The target was a cytochrome c domain-containing protein from environmental samples. Its binding site combined two loops, a short stretch of helix and neighbouring strands.

Target sequence: MDLKRIQLLFLPFLALGAEDFMSNYEYGQMLYNNPRGISCAKCHGEKGEGKFIGQYYKKDKKLKKIVLQEIHGARINDKTLKQIQDSVSKTHDVMPTYSLTDEETKAIYEYLQKIKNKS

Starting 71-residue minibinder: NIYYELIKELLSSEDDSEEAAKILYHLYVEAMRIAQEQGDFSEAKRLAKIVLERFPNSKYYFFIKMLVEQN

Predicted complex (target, then binder):
């Protein structure tokens, strides 16, 4: 048997194995967009840059007037891993608590580090 | 999904305060998590229309709307 033919059979097997594994980047991207809850991107932007979400009117009891309140998702591409871990595990007024592991949260963090400077 | 029953109970009270909207939002987050596990969003979408109509000016309107529209 020709050695070149043996090498050809080995190459498709390796390519198939590589296709079965999600890269760390793709894994972090998937979780950022679908963290088993509201997508991070919908509130924090596609690159974690922060985003205007909406506005509502609120009665300010001290000023006795109606004031406009803007709703913003914070910039999170400049946060530490610890800050992201704390934020996803805590109860917030509007940001949901997520059931994310430390590994999943780290994947999101690493994704944000890679994407934050891309145009 | 027990969160649908809690949502319906609060809606039946006809409380339209911002505090009621906050409670409904957090109940809705939990209900949607279970709906995602079950692969069935039909009751969640039905209830969302009622909640969003009740609280059109609430801070929580946008977050309930985003959660429903994502699914």
């Amino acid at each position: 048997m020709d050695l070149k033919r043996i090498q050809l059979l080995f190459l498709p097997f390796l390519a198939l194995g590589a296709e079965d594994f999600m890269s760390n980047y793709e894994y972090g991207q998937m979780l950022y967009n679908n963290p088993r809850g509201i997508s991070c991107a919908k509130c924090h932007g596609e690159k974690g840059e922060g985003k205007f979400i909406g506005q509502y009117y609120k009665k300010d009891k001290k000023l006795k007037k109606i004031v406009l309140q803007e709703i913003h998702g914070a910039r999170i591409n400049d946060k530490t891993l610890k800050q992201i871990q704390d934020s996803v595990s805590k109860t917030h007024d509007v940001m949901p608590t997520y059931s994310l592991t430390d590994e999943e949260t780290k994947a999101i963090y690493e994704y944000l580090q890679k994407i934050k400077n891309k145009s | 999904n027990i969160y649908y029953e809690l949502i319906k109970e609060l809606l039946s009270s006809e409380d339209d305060s911002e505090e009621a909207a906050k409670i409904l939002y957090h109940l809705y987050v939990e209900a949607m998590r279970i709906a995602q596990e079950q692969g069935d969003f039909s009751e969640a979408k039905r209830l969302a229309k009622i909640v969003l109509e009740r609280f059109p000016n609430s801070k929580y309107y946008f977050f309930i709307k985003m959660l429903v529209e994502q699914n």

All structures and binding effects were computed rather than measured.

Initially, binder Lys22, Tyr25 and His26 (helix 2) and Lys59 and Tyr60 (helix 4) gathered around target loop residues Asp93 and Val94. Binder Phe62, Phe63, Met66 and Leu67 covered an adjoining, largely nonpolar surface. Each candidate was made from, and compared with, the best design so far, termed the baseline.

In V29I/K49R, binder Val29 had grazed target Pro96, while Lys49 in helix 3 had no lasting contact. The modelled variant was seemingly a much weaker binder. It had no reliable pose, leaving the cost of these conservative swaps unexplained.

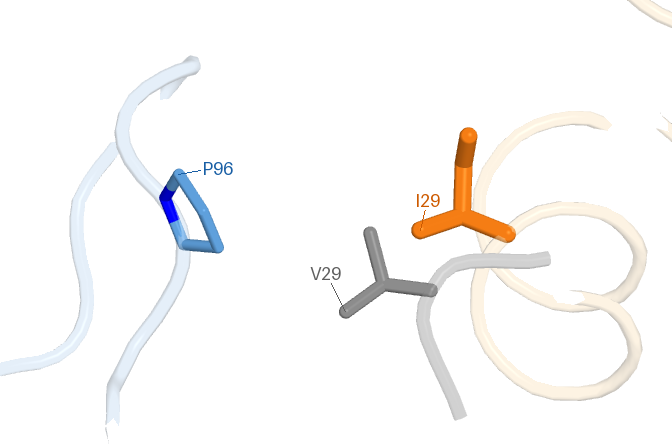
V29I overlaid on the baseline pose near Pro96, with the old side chain gray, the new one orange and target residues blue. Each close-up shows one of several predicted models, with close polar atoms joined by dashes; the text follows the consensus of the predictions, so the two can differ.

Y25R/F63Y/L67V replaced binder Tyr25, hydrogen-bonded to the target's Val94 backbone; Phe63, nestled among target Cys43, Ile53, Ile71 and Val94; and Leu67, against target Ile38. Predicted binding worsened, and the pose became uncertain. Added polarity and a shorter side chain may have suited this nonpolar surface poorly.

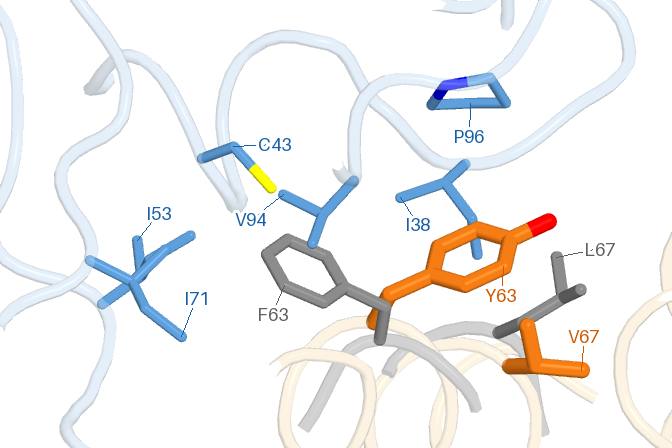
F63Y/L67V with target Ile38, Cys43, Ile53, Ile71 and Val94.

Y28L changed a helix 2 residue that had no persistent target contact. Following this swap, predicted binding was enhanced, and the candidate became the baseline. Leu28 also stayed clear of the target, suggesting an indirect effect, perhaps through the binder's own packing.

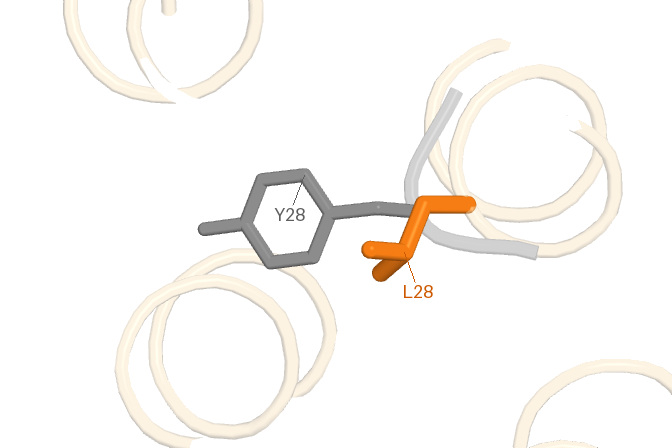
Y28L, with no target residue close enough to draw.

Q36R added positive charge in helix 2, where binder Gln36 had rested against target Arg36. The swap likely disfavored complex formation strongly, and no dependable pose emerged. An arginine evidently fitted poorly in this version of the binder, though no contacts showed why.

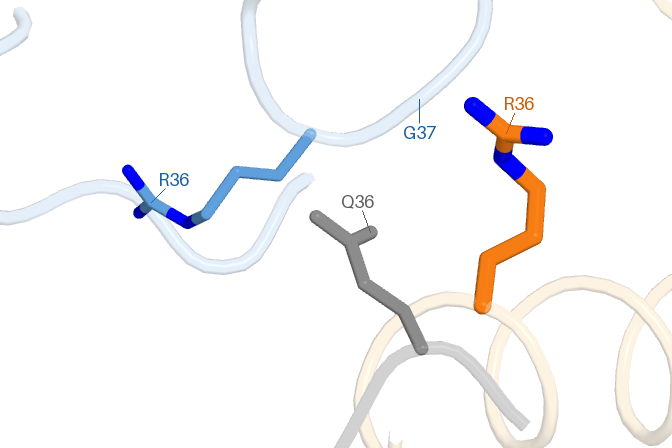
Q36R overlaid on the baseline pose near target Arg36 and Gly37.

Y25F/N57L removed the hydroxyl of binder Tyr25, the partner of target Val94, and replaced loop residue Asn57, which had brushed target Tyr56. The pair seemed to hurt modelled binding. Phe25 still lay against Val94 but lost the backbone hydrogen bond, a loss that Leu57's new contact with target Tyr57 apparently did not offset.

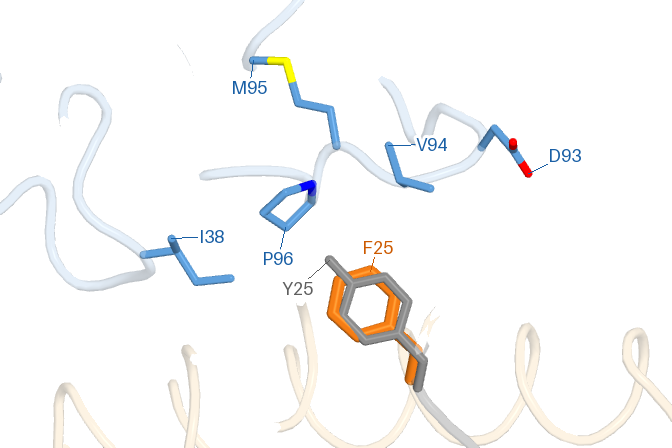
Y25F with target Ile38 and Asp93 through Pro96.

Y25I/F63I replaced two binder aromatics that both contacted target Val94. As modelled, it appeared to impair binding. Ile25 disengaged, Ile63 retained only Val94, and binder His26 and Tyr60 lost their hydrogen bonds to target Asp93, although Met66 reached target Ile53. The smaller, branched side chains probably supported the target loop less well.

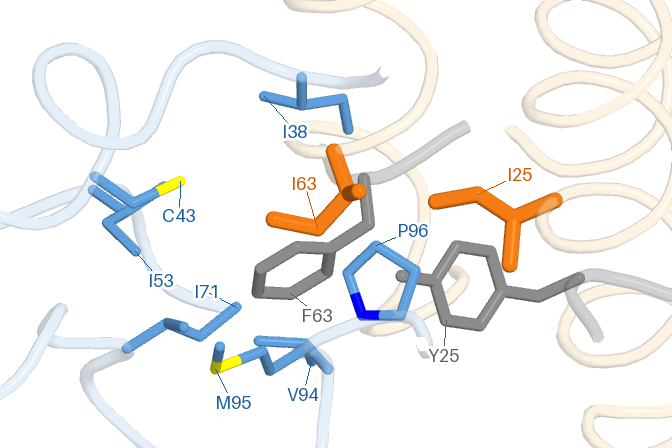
Y25I/F63I with target Cys43, Ile53, Ile71 and Val94.

In Y60L/E69D, binder Tyr60 had hydrogen-bonded to target Asp93 and leaned on Val94, while Glu69 had just reached target Lys42. The variant was predicted to be a much weaker binder and had no settled pose. Losing the tyrosine's ring and hydroxyl was a plausible cause, though not an isolated one.

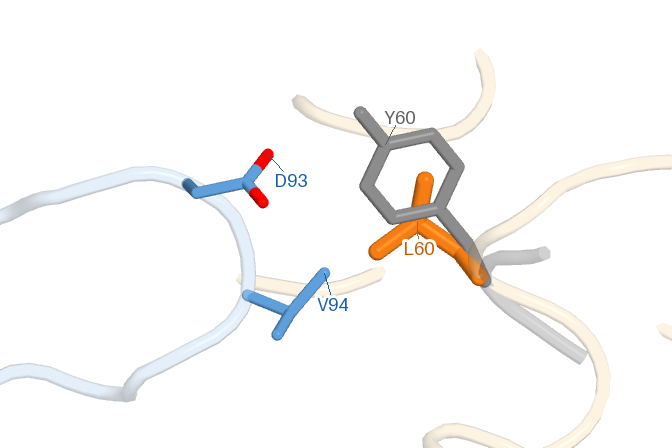
Y60L with target Asp93 and Val94.

Q36Y/F62W/Q70L altered binder Gln36, beside target Arg36; Phe62, lying across target Gly54, Gln55 and Ile71; and Gln70, hydrogen-bonded to the target's Ser39 backbone. Computed binding worsened sharply, without a reliable pose. Tryptophan may have crowded the strands, but the swaps' effects could not be separated.

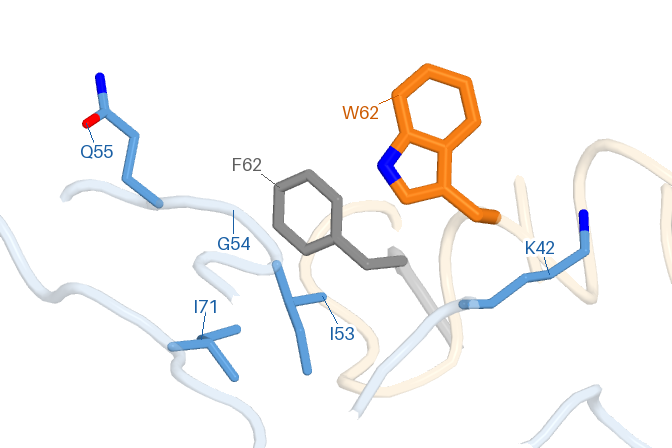
F62W overlaid on the baseline pose near target Ile53, Gly54, Gln55 and Ile71.

Q36R/E69M/Q70M replaced the binder's polar neighbours of target Arg36, Lys42 and Ser39, respectively. Following these swaps, predicted binding was greatly reduced, and the binder could not be placed with confidence. Removing an acid near Lys42 may have contributed, although Q36R alone had already been costly on this baseline.

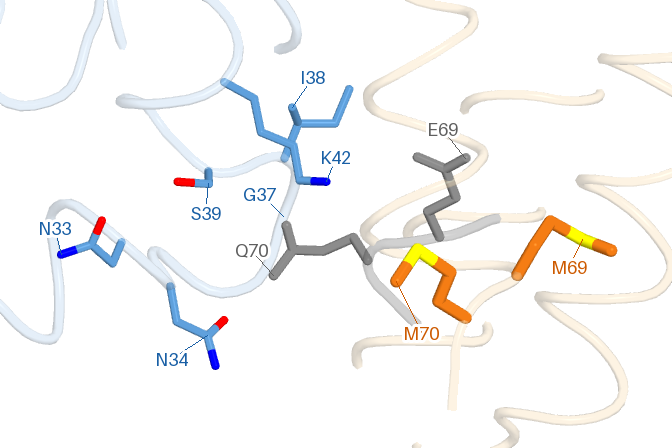
E69M/Q70M overlaid on the baseline pose near target Gly37, Ile38, Ser39 and Lys42.

E30P/Q36R changed two helix 2 residues: Glu30, which had no stable target contact, and Gln36, against target Arg36. The pair likely favored complex formation and was carried forward. Binder Arg36 packed against target Arg36, Pro30 stayed off the target, and binder Phe62 gained target Ile53. Because Q36R alone had been unfavorable, proline, which often bends helices, may have repositioned the arginine.

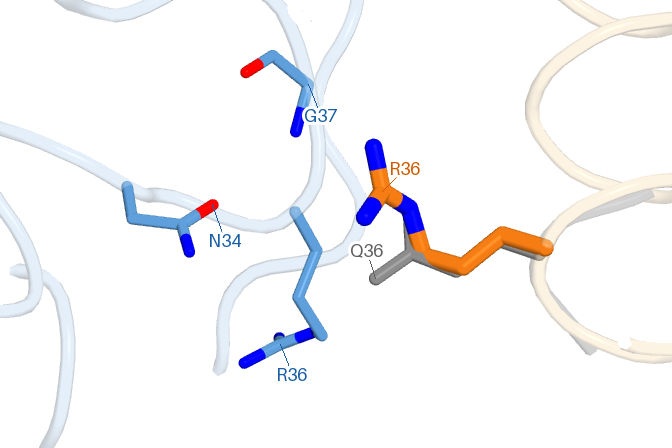
Q36R with target Asn34, Arg36 and Gly37.

R33L/F62H replaced binder Arg33, which had skimmed target Ser99, and Phe62, now spanning target Ile53, Gly54, Gln55 and Ile71. It seemed to hurt modelled binding severely, leaving no dependable pose. The smaller, more polar histidine probably covered the strands poorly.

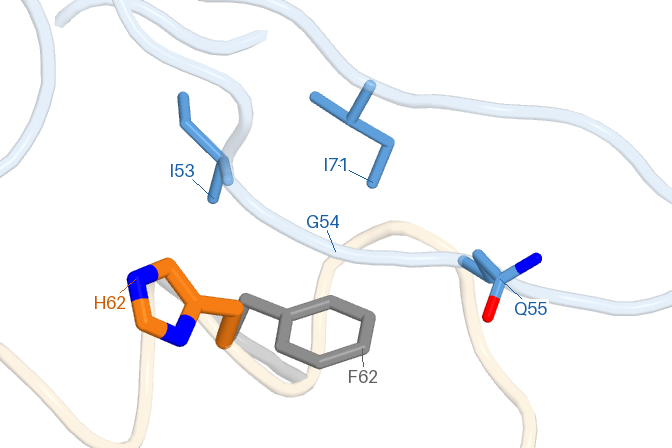
F62H overlaid on the baseline pose near target Ile53, Gly54, Gln55 and Ile71.

R33Q/R36H/F63M changed the binder arginines beside target Ser99 and Arg36, along with Phe63 in its hydrophobic pocket. In the model, it appeared to impair binding greatly. Gln33 only brushed target Arg36, His36 disengaged, and Met63 kept only target Val94. Binder His26 gained target Thr91, but Tyr60 and Glu69 lost polar links to target Asp93 and Lys42, suggesting a widely loosened interface.

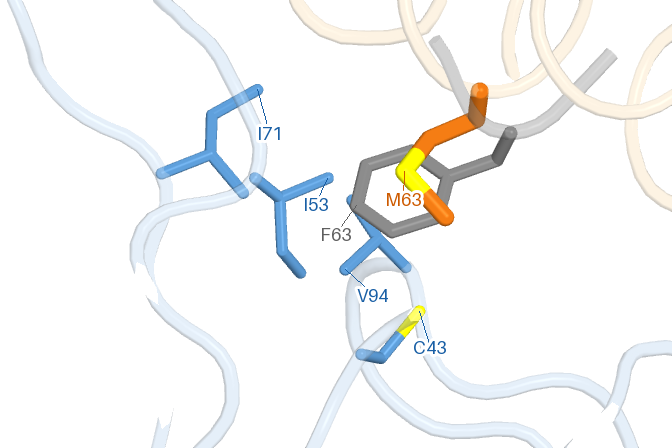
F63M with target Cys43, Ile53, Ile71 and Val94.

F62H alone replaced the binder's phenyl ring on the target strands. The modelled variant was seemingly a much weaker binder, with no trustworthy pose. This swap was therefore damaging without R33L, consistent with a need for nonpolar cover there.

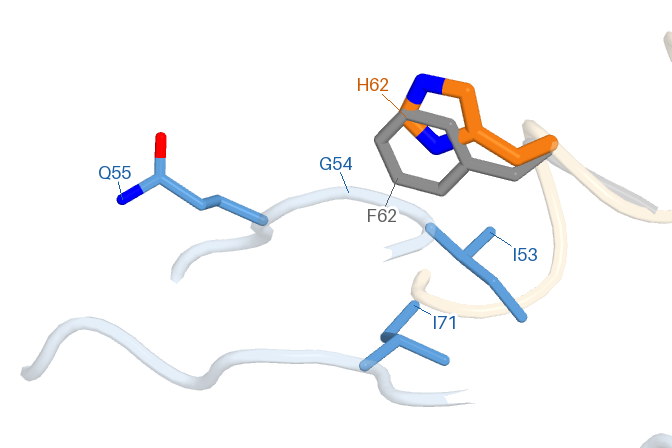
F62H superimposed on the baseline pose beside target Ile53, Gly54, Gln55 and Ile71.

In V29I/R54K/Q70M, binder Val29 had rested on target Pro96, Arg54 in helix 3 had no steady partner, and Gln70 had contacted target Gly37 through Ser39. Predicted binding improved, and all three swaps entered the baseline. Ile29 kept Pro96, while Met70 kept only Gly37, giving up the Ser39 hydrogen bond. Binder His26 gained a hydrogen bond to the target's His92 backbone, and Phe62 lost target Ile53. Helix 2 may have seated better, but no single swap could be credited.

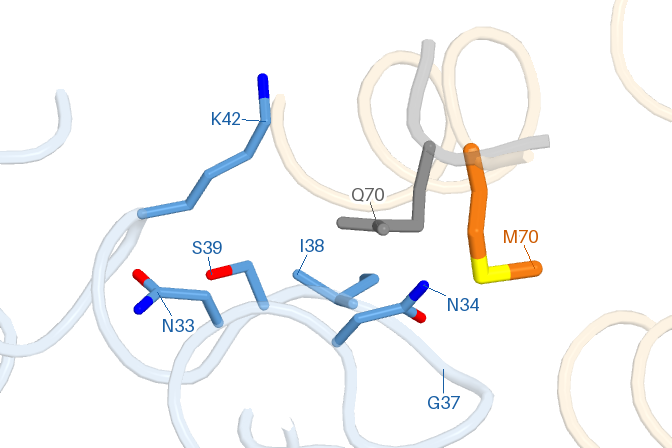
Q70M with target Gly37, Ile38, Ser39 and Lys42.

Y60F removed only the hydroxyl through which binder Tyr60 bonded to target Asp93. Following the swap, predicted binding was sharply reduced. The ring still touched Asp93 and Val94, but binder Lys22 lost its salt bridge to Asp93, and Phe62 lost target Ile71. The hydroxyl probably helped organize the polar network around the aspartate.

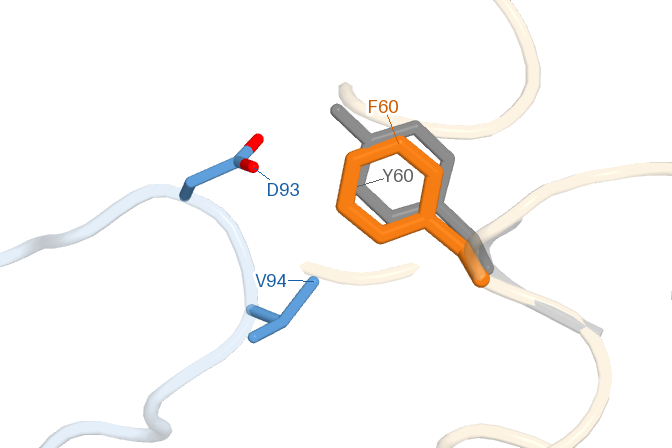
Y60F with target Asp93 and Val94.

R33M/M66I replaced binder Arg33, loosely touching target Thr97 and Ser99, and Met66, spread over target Ile38, Lys42 and Cys43. It likely disfavored complex formation strongly. Met33 reached target Gly37, but Ile66 retained only Lys42, and binder Arg36, Phe62 and Glu69 each lost an interaction. Isoleucine may have lacked methionine's reach and flexibility, although R33M could also have contributed.

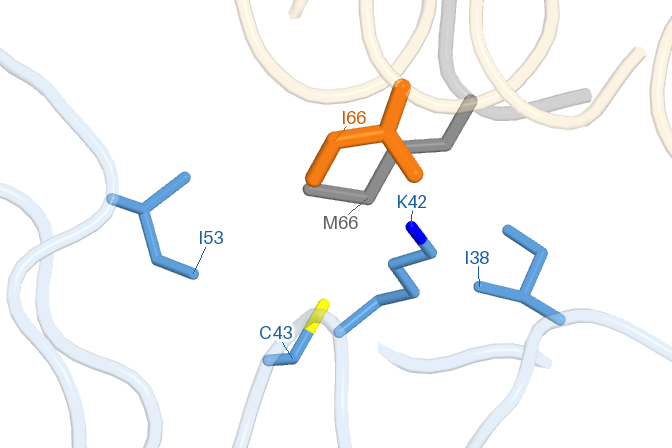
M66I with target Ile38, Lys42, Cys43 and Ile53.

H26K/R33S/Y60W changed binder His26, bonded to the backbone of target His92 and Asp93, peripheral Arg33, and Tyr60, another Asp93 partner. As modelled, it appeared to impair binding. Lys26 kept the Asp93 backbone bond and touched target Thr91, while Ser33 disengaged. Trp60 preserved packing without the hydrogen bond, and binder Lys22 again lost its salt bridge, suggesting the same weakness as in Y60F.

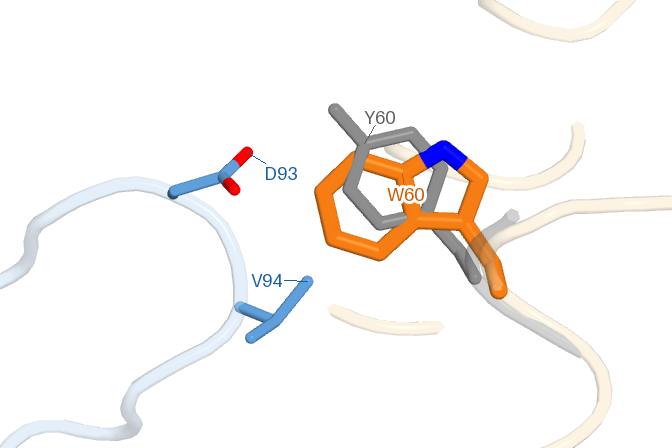
Y60W with target Asp93 and Val94.

The best design carried Y28L/V29I/E30P/Q36R/R54K/Q70M. It had a confidently modelled interface and was predicted to bind far better than the starting design.

Final sequence: NIYYELIKELLSSEDDSEEAAKILYHLLIPAMRIAREQGDFSEAKRLAKIVLEKFPNSKYYFFIKMLVEMN

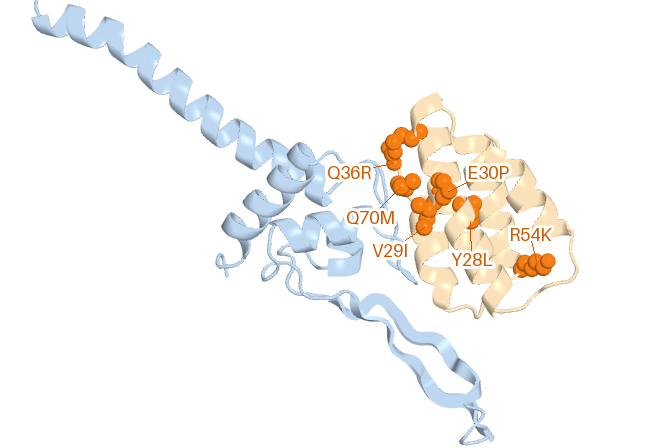
The final complex, with the target pale blue, the binder pale orange and side chains differing from the start as orange spheres.

Overall, the predictions favored a binder that held the target's His92–Val94 loop through both packing and polar bonds: tyrosines at binder positions 25 and 60, histidine at 26, and lysines at 22 and 59 pairing with target Asp93. The evidence was most direct for the Tyr60 hydroxyl. Along helix 4, they favored phenylalanine at 62 over the target strands, phenylalanine at 63 among target Ile53, Ile71 and Val94, nonpolar Met66 and Leu67 against target Ile38, and Glu69 opposite target Lys42.

Candidates that removed either tyrosine's hydroxyl, resized either phenylalanine or made it more polar, or shortened Met66 were all predicted to bind less well, though most carried other swaps too. Predicted gains came from the rim and from outside the interface, where context mattered: arginine at binder position 36 was favored only alongside Pro30.